The target is the bacterial putative esterase HI_1161: MLWKKTFTLENLNQLCSNSAVSHLGIEISAFGEDWIEATMPVDHRTMQPFGVLHGGVSVALAETIGSLAGSLCLEEGKTVVGLDINANHLRPVRSGKVTARATPINLGRNIQVWQIDIRTEENKLCCVSRLTLSVINL

The starting design is a 63-residue minibinder: QLTDQELLKELSKELKKEGAELYVTNNEKTVYYRDKKGNRHSVEYDKDVKPAVKEMIAEVKAQ

Structure prediction before any mutation:
């Protein structure tokens, strides 16, 4: 199992309370051995002015789940900070919710690289993102 | 007493012997895996996953 920290989905969502994460309706929704997921609604909180999911808000979702994943795979006393994120927006989304899944590309001692794929309820890829994180001591 | 992480690690180890993968989900509040035939085996949890994880460990070992 990739995760070194102890956590529950409930505790992770509590950590996100009273923040931009909860304000956007992002919820940490599932995990497995080497992946973790969050959901986000497509509604007035996350849409751009013409009624599709805002590309920048998709990136906020990707950064959220990727940074969380990066921290959870480290021992207590370590965490991560974001260095760079990129994304390609592949498909407009007008309703429902999207799911972001973070999976590791490379977990170095000092630098981590994560893949984040964002999919519609119909399981169609709408955004791909790559997140680079720096490991820090607390 | 074992932590959530220690129990999940034990379950993951048993599931790997079967070529299966562990899933924990909040929307259904379940711990589950899929067997080689694609059948889903799940145990529901309330807030604490430990009872569900222990039940699933016993189930997998009994197969």
């Amino acid at each position: 199992m990739l995760w070194k920290k102890t956590f529950t989905l409930e505790n992770l969502n509590q950590l996100c309370s009273n923040s931009a994460v909860s304000h956007l309706g992002i919820e940490i929704s599932a995990f497995g051995e080497d992946w973790i997921e969050a959901t986000m609604p497509v509604d007035h909180r996350t849409m751009q002015p013409f009624g599709v999911l805002h590309g920048g808000v998709s990136v906020a979702l990707a950064e959220t789940i990727g940074s969380l994943a990066g921290s959870l795979c480290l021992e207590e006393g370590k965490t991560v900070v974001g260095l760079d994120i990129n994304a390609n927006h592949l498909r407009p989304v007008r309703s429902g919710k999207v799911t972001a899944r973070a999976t590791p590309i490379n977990l170095g001692r000092n630098i981590q690289v994560w893949q984040i794929d964002i999919r519609t309820e119909e399981n169609k890829l709408c955004c791909v993102s790559r997140l680079t994180l720096s490991v820090i001591n607390l | 007493q074992l932590t959530d992480q220690e129990l999940l690690k034990e379950l993951s180890k048993e599931l790997k012997k079967e070529g299966a993968e562990l899933y924990v989900t909040n929307n259904e509040k379940t711990v589950y895996y899929r067997d080689k035939k694609g059948n889903r085996h799940s145990v529901e949890y309330d807030k604490d996953v430990k009872p569900a994880v222990k039940e699933m460990i016993a189930e997998v070992k009994a197969q």

The site centres on the target strand containing Ser29, Ala30 and Phe31, the following loop through Glu33 and Asp34, Trp35, and the target's N-terminal region. The binder's first strand pairs with that target strand through backbone hydrogen bonds, while its first helix lies against target Phe31 and Glu33. All structures and effects on binding here are computed, not measured. Every replacement is in the binder, and each mutant is built on the running best, initially the starting design.

Q: In the binder's first helix, Gln5 grazes target Trp3, Lys5 and Thr6, and Leu8 rests on target Phe31. Is predicted binding lower or higher after Q5R+L8I?

A: Much lower, and no reliable pose emerges. Isoleucine branches nearer the backbone and may fit the ring poorly, though the new charge could also contribute.

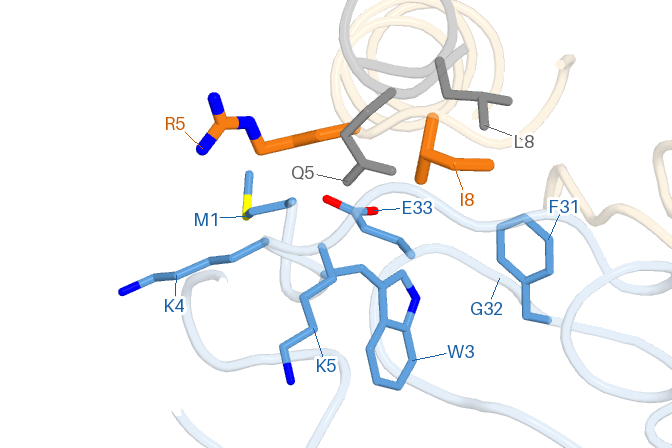
Q5R+L8I near target Trp3, Lys5 and Phe31, with old side chains gray, new ones orange and target residues blue. The close-ups each come from a single predicted structure, whose polar contacts are dashed; the text follows the consensus of the predictions, so the two can differ.

Q: Binder Ser12 hydrogen-bonds to target Glu33, while binder Glu18 has no lasting contact. Claim: S12A+E18R is a better binder than the running best. Agree or disagree?

A: Agree, it is predicted to bind better and is carried forward. Ala12 packs against target Glu33, which loses its salt bridge to binder Lys16. Alanine may stabilize the helix, but neither replacement is tested alone.

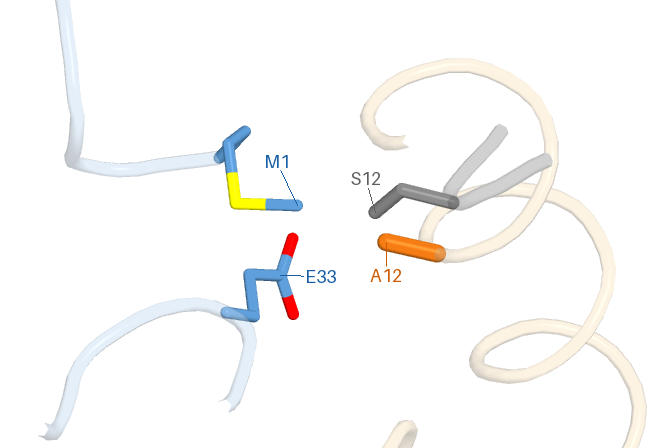
S12A beside target Met1 and Glu33.

Q: Binder Val24 meets target Phe31 through both backbone hydrogen bonding and packing. Thr30, on the binder's second strand, has no steady partner. Would V24I+T30V be a gain or a loss?

A: A large predicted loss, leaving the binder's placement uncertain. The paired strand may not tolerate extra bulk, or the second strand may need its threonine.

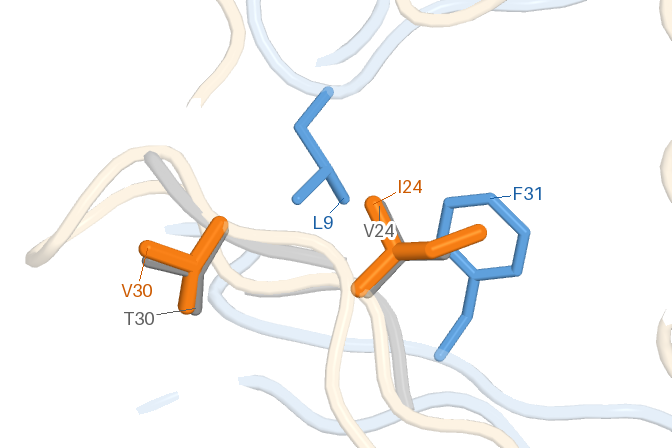
V24I+T30V with target Leu9 and Phe31.

Q: Binder Leu8 touches target Phe31, and binder Glu21 hydrogen-bonds to target Trp35 near the similarly charged Asp34. Where does L8V+E21M land relative to the running best?

A: Far below it in the prediction, without a dependable pose. Valine may be too short to reach the ring, outweighing any relief of charge repulsion.

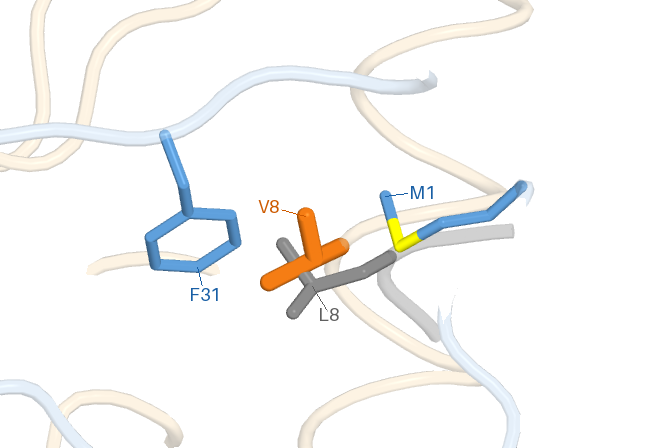
L8V near target Met1 and Phe31.

Q: In the binder's loops, Glu21 bonds to target Trp35 and Lys47 skims target Glu10. Is modelled binding lower or higher after E21Q+K47E?

A: Lower. Gln21 only brushes target Glu33 and Trp35, and Glu47 stays at the fringe of target Glu10. The lost hydrogen bond or the newly neighbouring acids could be responsible.

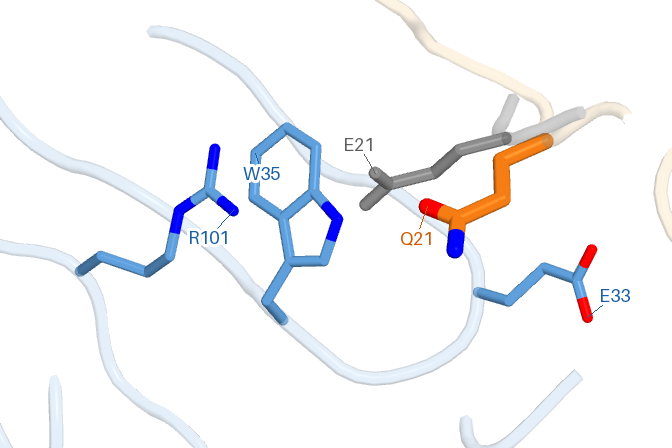
E21Q with target Glu33, Trp35 and Arg101.

Q: Binder Glu21 and Val24 engage target Trp35 and Phe31, respectively. Claim: E21L+V24Y improves on the running best. Agree or disagree?

A: Disagree; it is expected to bind far worse, and no convincing complex forms. Tyrosine may crowd the strand pairing, while leucine cannot supply glutamate's hydrogen bond.

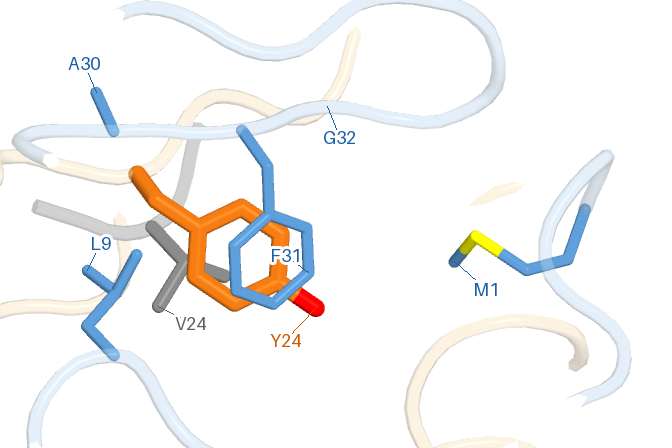
V24Y, laid onto the earlier design's pose, near target Leu9, Ala30 and Phe31.

Q: Binder Lys9 lies against target Met1, and binder Lys47 just reaches target Glu10. Would K9L+K47L be a gain or a loss?

A: A large computed loss, with no settled pose. Removing positive charges may weaken attraction to the site's acidic residues.

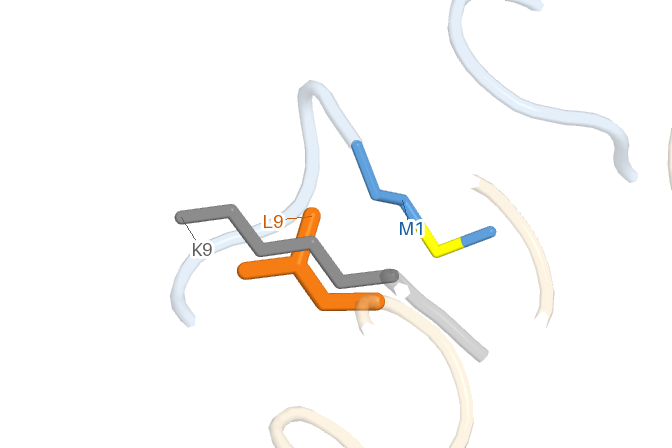
K9L beside target Met1.

Q: In the running best, binder Gln5 rests on target Thr6 and binder Lys9 on target Met1. Where does Q5M+K9S land relative to it?

A: Above it in predicted binding, becoming the running best. Met5 packs against target Phe7 and Phe31, and Ser9 hydrogen-bonds to the backbone of target Met1. Binder Leu8 also reaches that methionine, and binder Lys16 regains its salt bridge. The flexible, nonpolar Met5 plausibly suits the aromatic patch, although Ser9 may share the credit.

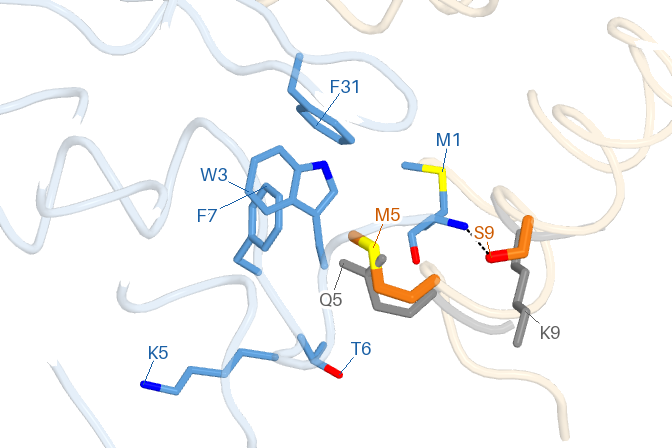
Q5M+K9S among target Met1, Thr6, Phe7 and Phe31.

Q: Neither Lys17 in the binder's helix nor Thr30 in its second strand consistently touches the target. Is predicted binding lower or higher after K17E+T30Q?

A: Neither; essentially the same, so the running best stands. The new side chains also lack steady contacts, which probably explains the tolerance.

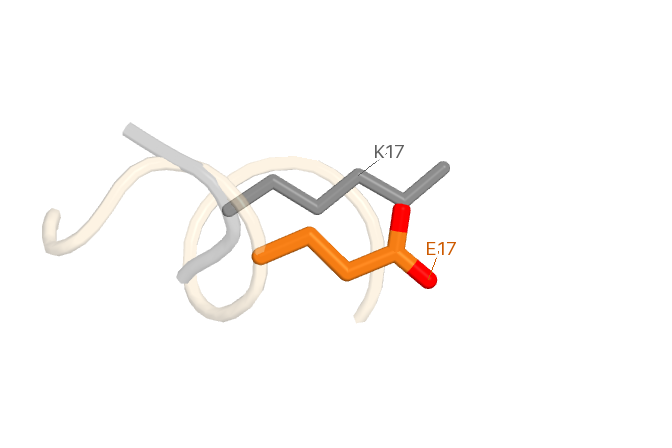
K17E, with no target residue close enough to draw.

Q: Binder Met5 contacts target Phe7 and Phe31, and binder Val24 pairs with the latter. Claim: M5Q+V24I binds better than the running best. Agree or disagree?

A: Disagree; modelled binding is far worse. Gln5 trades the aromatic patch for target Thr6 and hydrogen bonds to the backbone of target Trp3 and Lys5. Ile24 keeps valine's contacts, but binder Lys16 loses its salt bridge. Polar bonds may be a poor substitute for nonpolar packing, though isoleucine remains suspect too.

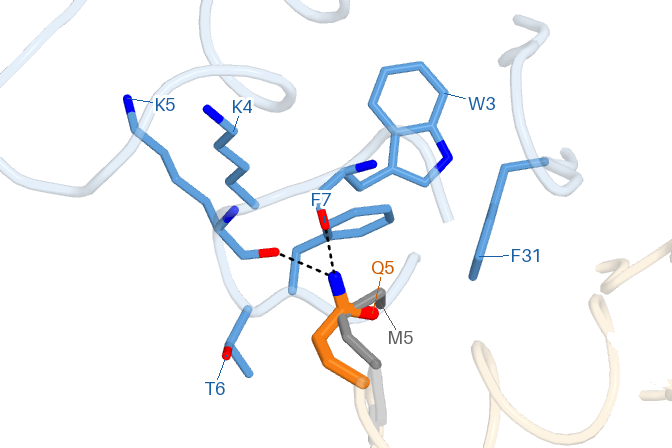
M5Q near target Trp3, Lys5, Phe7 and Phe31.

Q: Binder Asp4 grazes target Phe7 and Thr8, while binder Met5 and Leu8 together cover target Met1, Phe7 and Phe31. Would D4H+M5Y+L8A be a gain or a loss?

A: A large predicted loss, with no trustworthy placement. Alanine probably leaves a gap, and rigid tyrosine may not fit where methionine does.

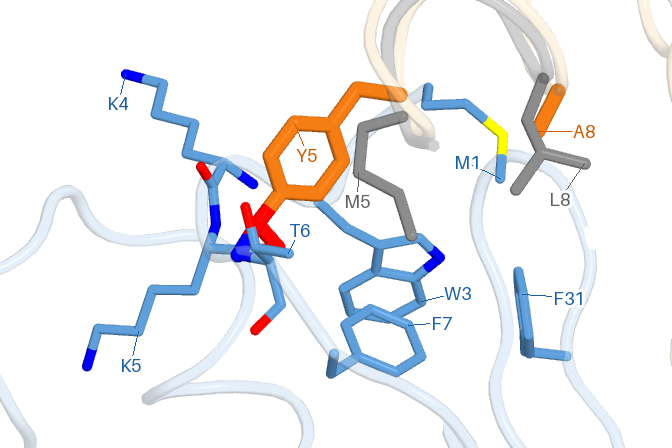
M5Y+L8A with target Met1, Phe7 and Phe31.

Q: Binder Asp4 lightly touches target Phe7 and Thr8, and Asn27, in a binder loop, brushes target Ser29. Where does D4S+N27K land relative to the running best?

A: Above it, as computed, and both replacements stay. Ser4 and Lys27 remain peripheral, so their own contacts do not explain the gain. The binder may sit more snugly: its Met5 adds target Thr6, its Ser9 packs against target Met1, and its Thr25 hydrogen-bonds to the backbone of target Ser29.

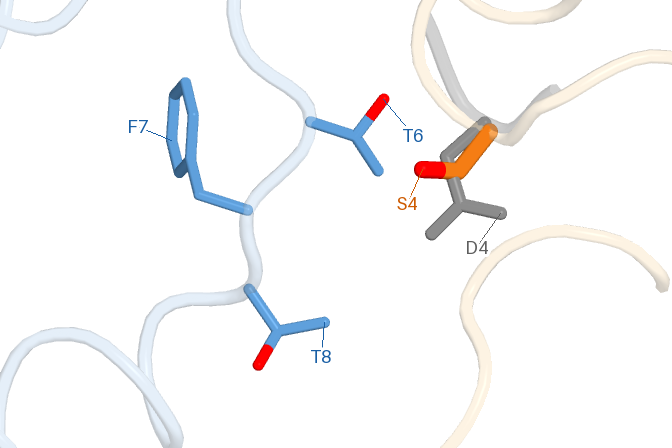
D4S near target Thr6, Phe7 and Thr8.

Q: Binder Met5 lies against target Thr6, Phe7 and Phe31, and binder Leu22, in a loop, against target Met1. Is expected binding lower or higher after M5L+L22K?

A: Much lower, and the pose is unresolved. Branched leucine may lack methionine's reach, while lysine brings charge to a nonpolar contact.

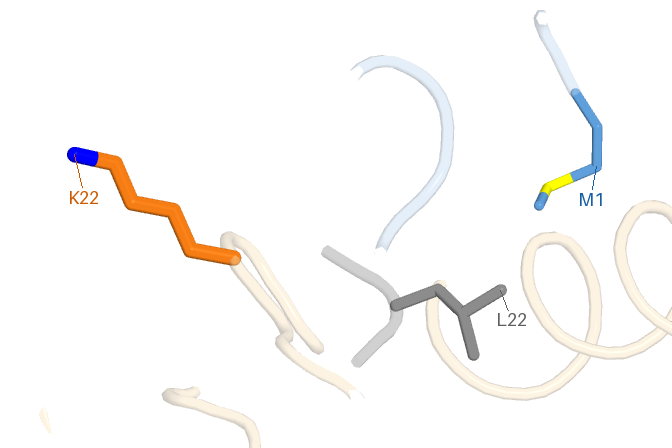
L22K, laid onto the earlier design's pose, beside target Met1.

Q: Binder Ser9 packs against target Met1 and bonds to its backbone, while binder Glu21 hydrogen-bonds to target Trp35. Claim: S9T+E21Y beats the running best. Agree or disagree?

A: Disagree; it is predicted to bind worse. Thr9 hardly reaches target Met1, and Tyr21 finds no lasting partner. Binder Met5 shifts from target Phe31 toward target Met1 and Trp3. That shift and the lost hydrogen bonds are plausible causes.

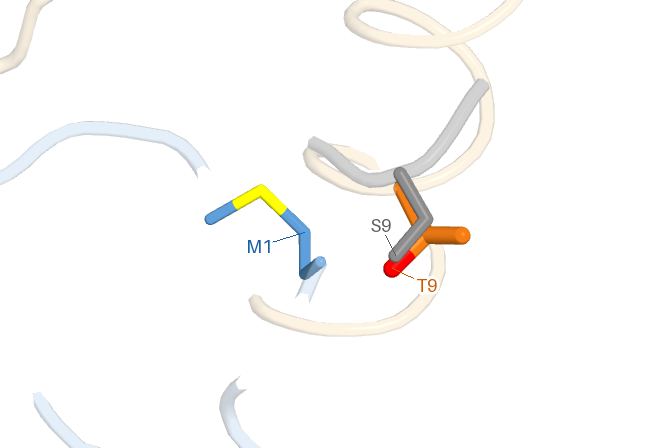
S9T beside target Met1.

Q: Binder Ser4 skims target Thr6 and Phe7, and binder Val24 sits against target Phe31. Would S4W+V24M be a gain or a loss?

A: A large modelled loss, without a reliable complex. Every mutant enlarging Val24 fares badly, suggesting limited room, though bulky tryptophan could also interfere.

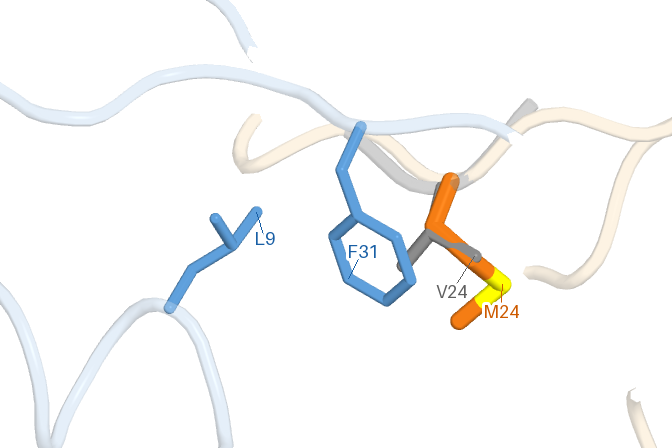
V24M with target Leu9 and Phe31.

Q: Binder Leu8 contacts target Met1 and Phe31. Binder Asn26 nestles against target Leu9 and Ser29, hydrogen-bonding to the target backbone at Ile28 and Ser29. Where does L8I+N26D land relative to the running best?

A: Far below it in predicted binding, with no clear pose. Aspartate lacks asparagine's side-chain hydrogen-bond donor, and isoleucine may disturb the helix's packing.

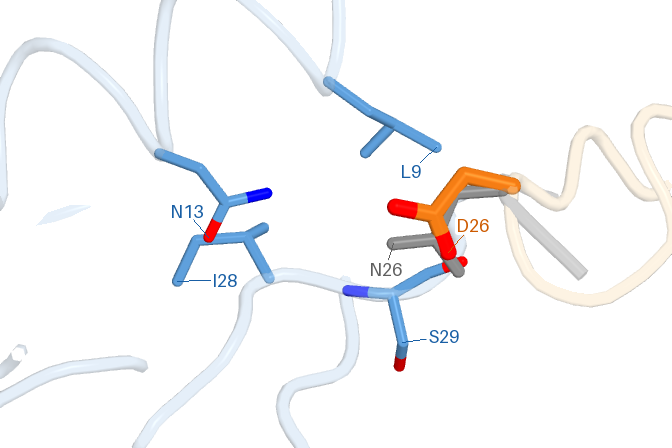
N26D among target Leu9, Asn13, Ile28 and Ser29.

Q: Binder Glu21 bonds to target Trp35, binder Leu22 touches target Met1, and binder Lys47 now has no steady contact. Is computed binding lower or higher after E21R+L22F+K47R?

A: Higher, and the mutant becomes the running best. Arg21 and Arg47 form salt bridges with target Asp34 and Glu10, respectively, while Phe22 spreads across target Met1, Phe31, Gly32 and Glu33. Target Met1 gains binder Met5 as a partner and loses binder Ser9. Complementary charges and broader packing probably help, but their shares cannot be separated.

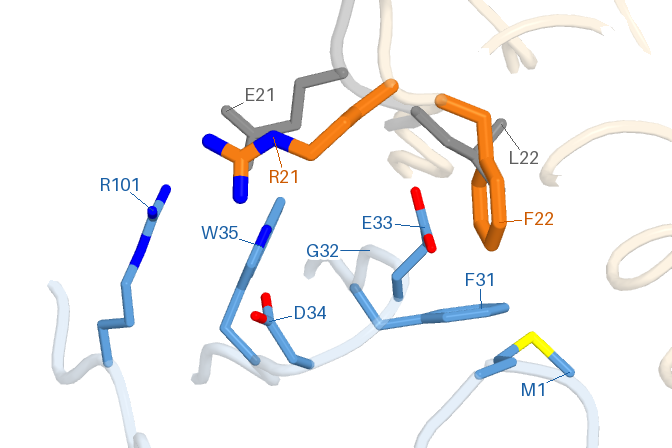
E21R+L22F with target Met1, Phe31, Glu33 and Asp34.

The overall best carries D4S+Q5M+K9S+S12A+E18R+E21R+L22F+N27K+K47R. It has a confidently modelled interface and is predicted to bind far better than the start.

Its sequence is: QLTSMELLSELAKELKKRGARFYVTNKEKTVYYRDKKGNRHSVEYDRDVKPAVKEMIAEVKAQ

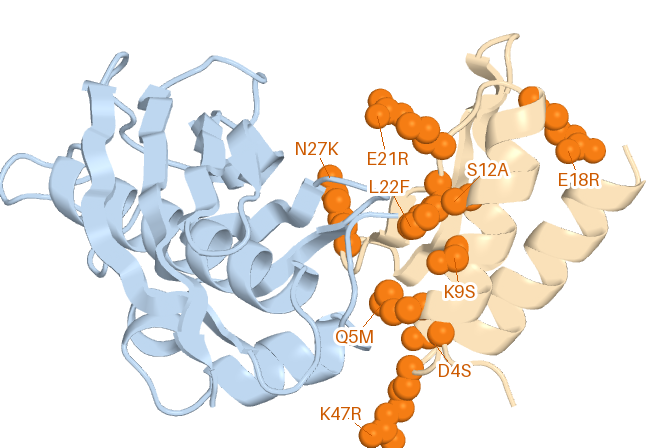
The final complex, with the target pale blue, the binder pale orange and side chains that differ from the start as orange spheres.

The predictions favor a binder that pairs its backbone with target Ser29 and Phe31 and surrounds that phenylalanine with well-fitted nonpolar side chains: flexible Met5, Leu8, aromatic Phe22 and compact Val24. Around this core, they favor binder Tyr23 against target Trp35, a small Ala12 against target Glu33, a neutral amide at binder position 26, and arginines at 21 and 47 facing target Asp34 and Glu10.

Because replacements always come in combination, the cautions are inferences. In the binder, the predictions argue against enlarging Val24, shortening or reshaping Leu8, exchanging Met5, putting charge at 22 or 26, or giving position 21 an uncharged side chain.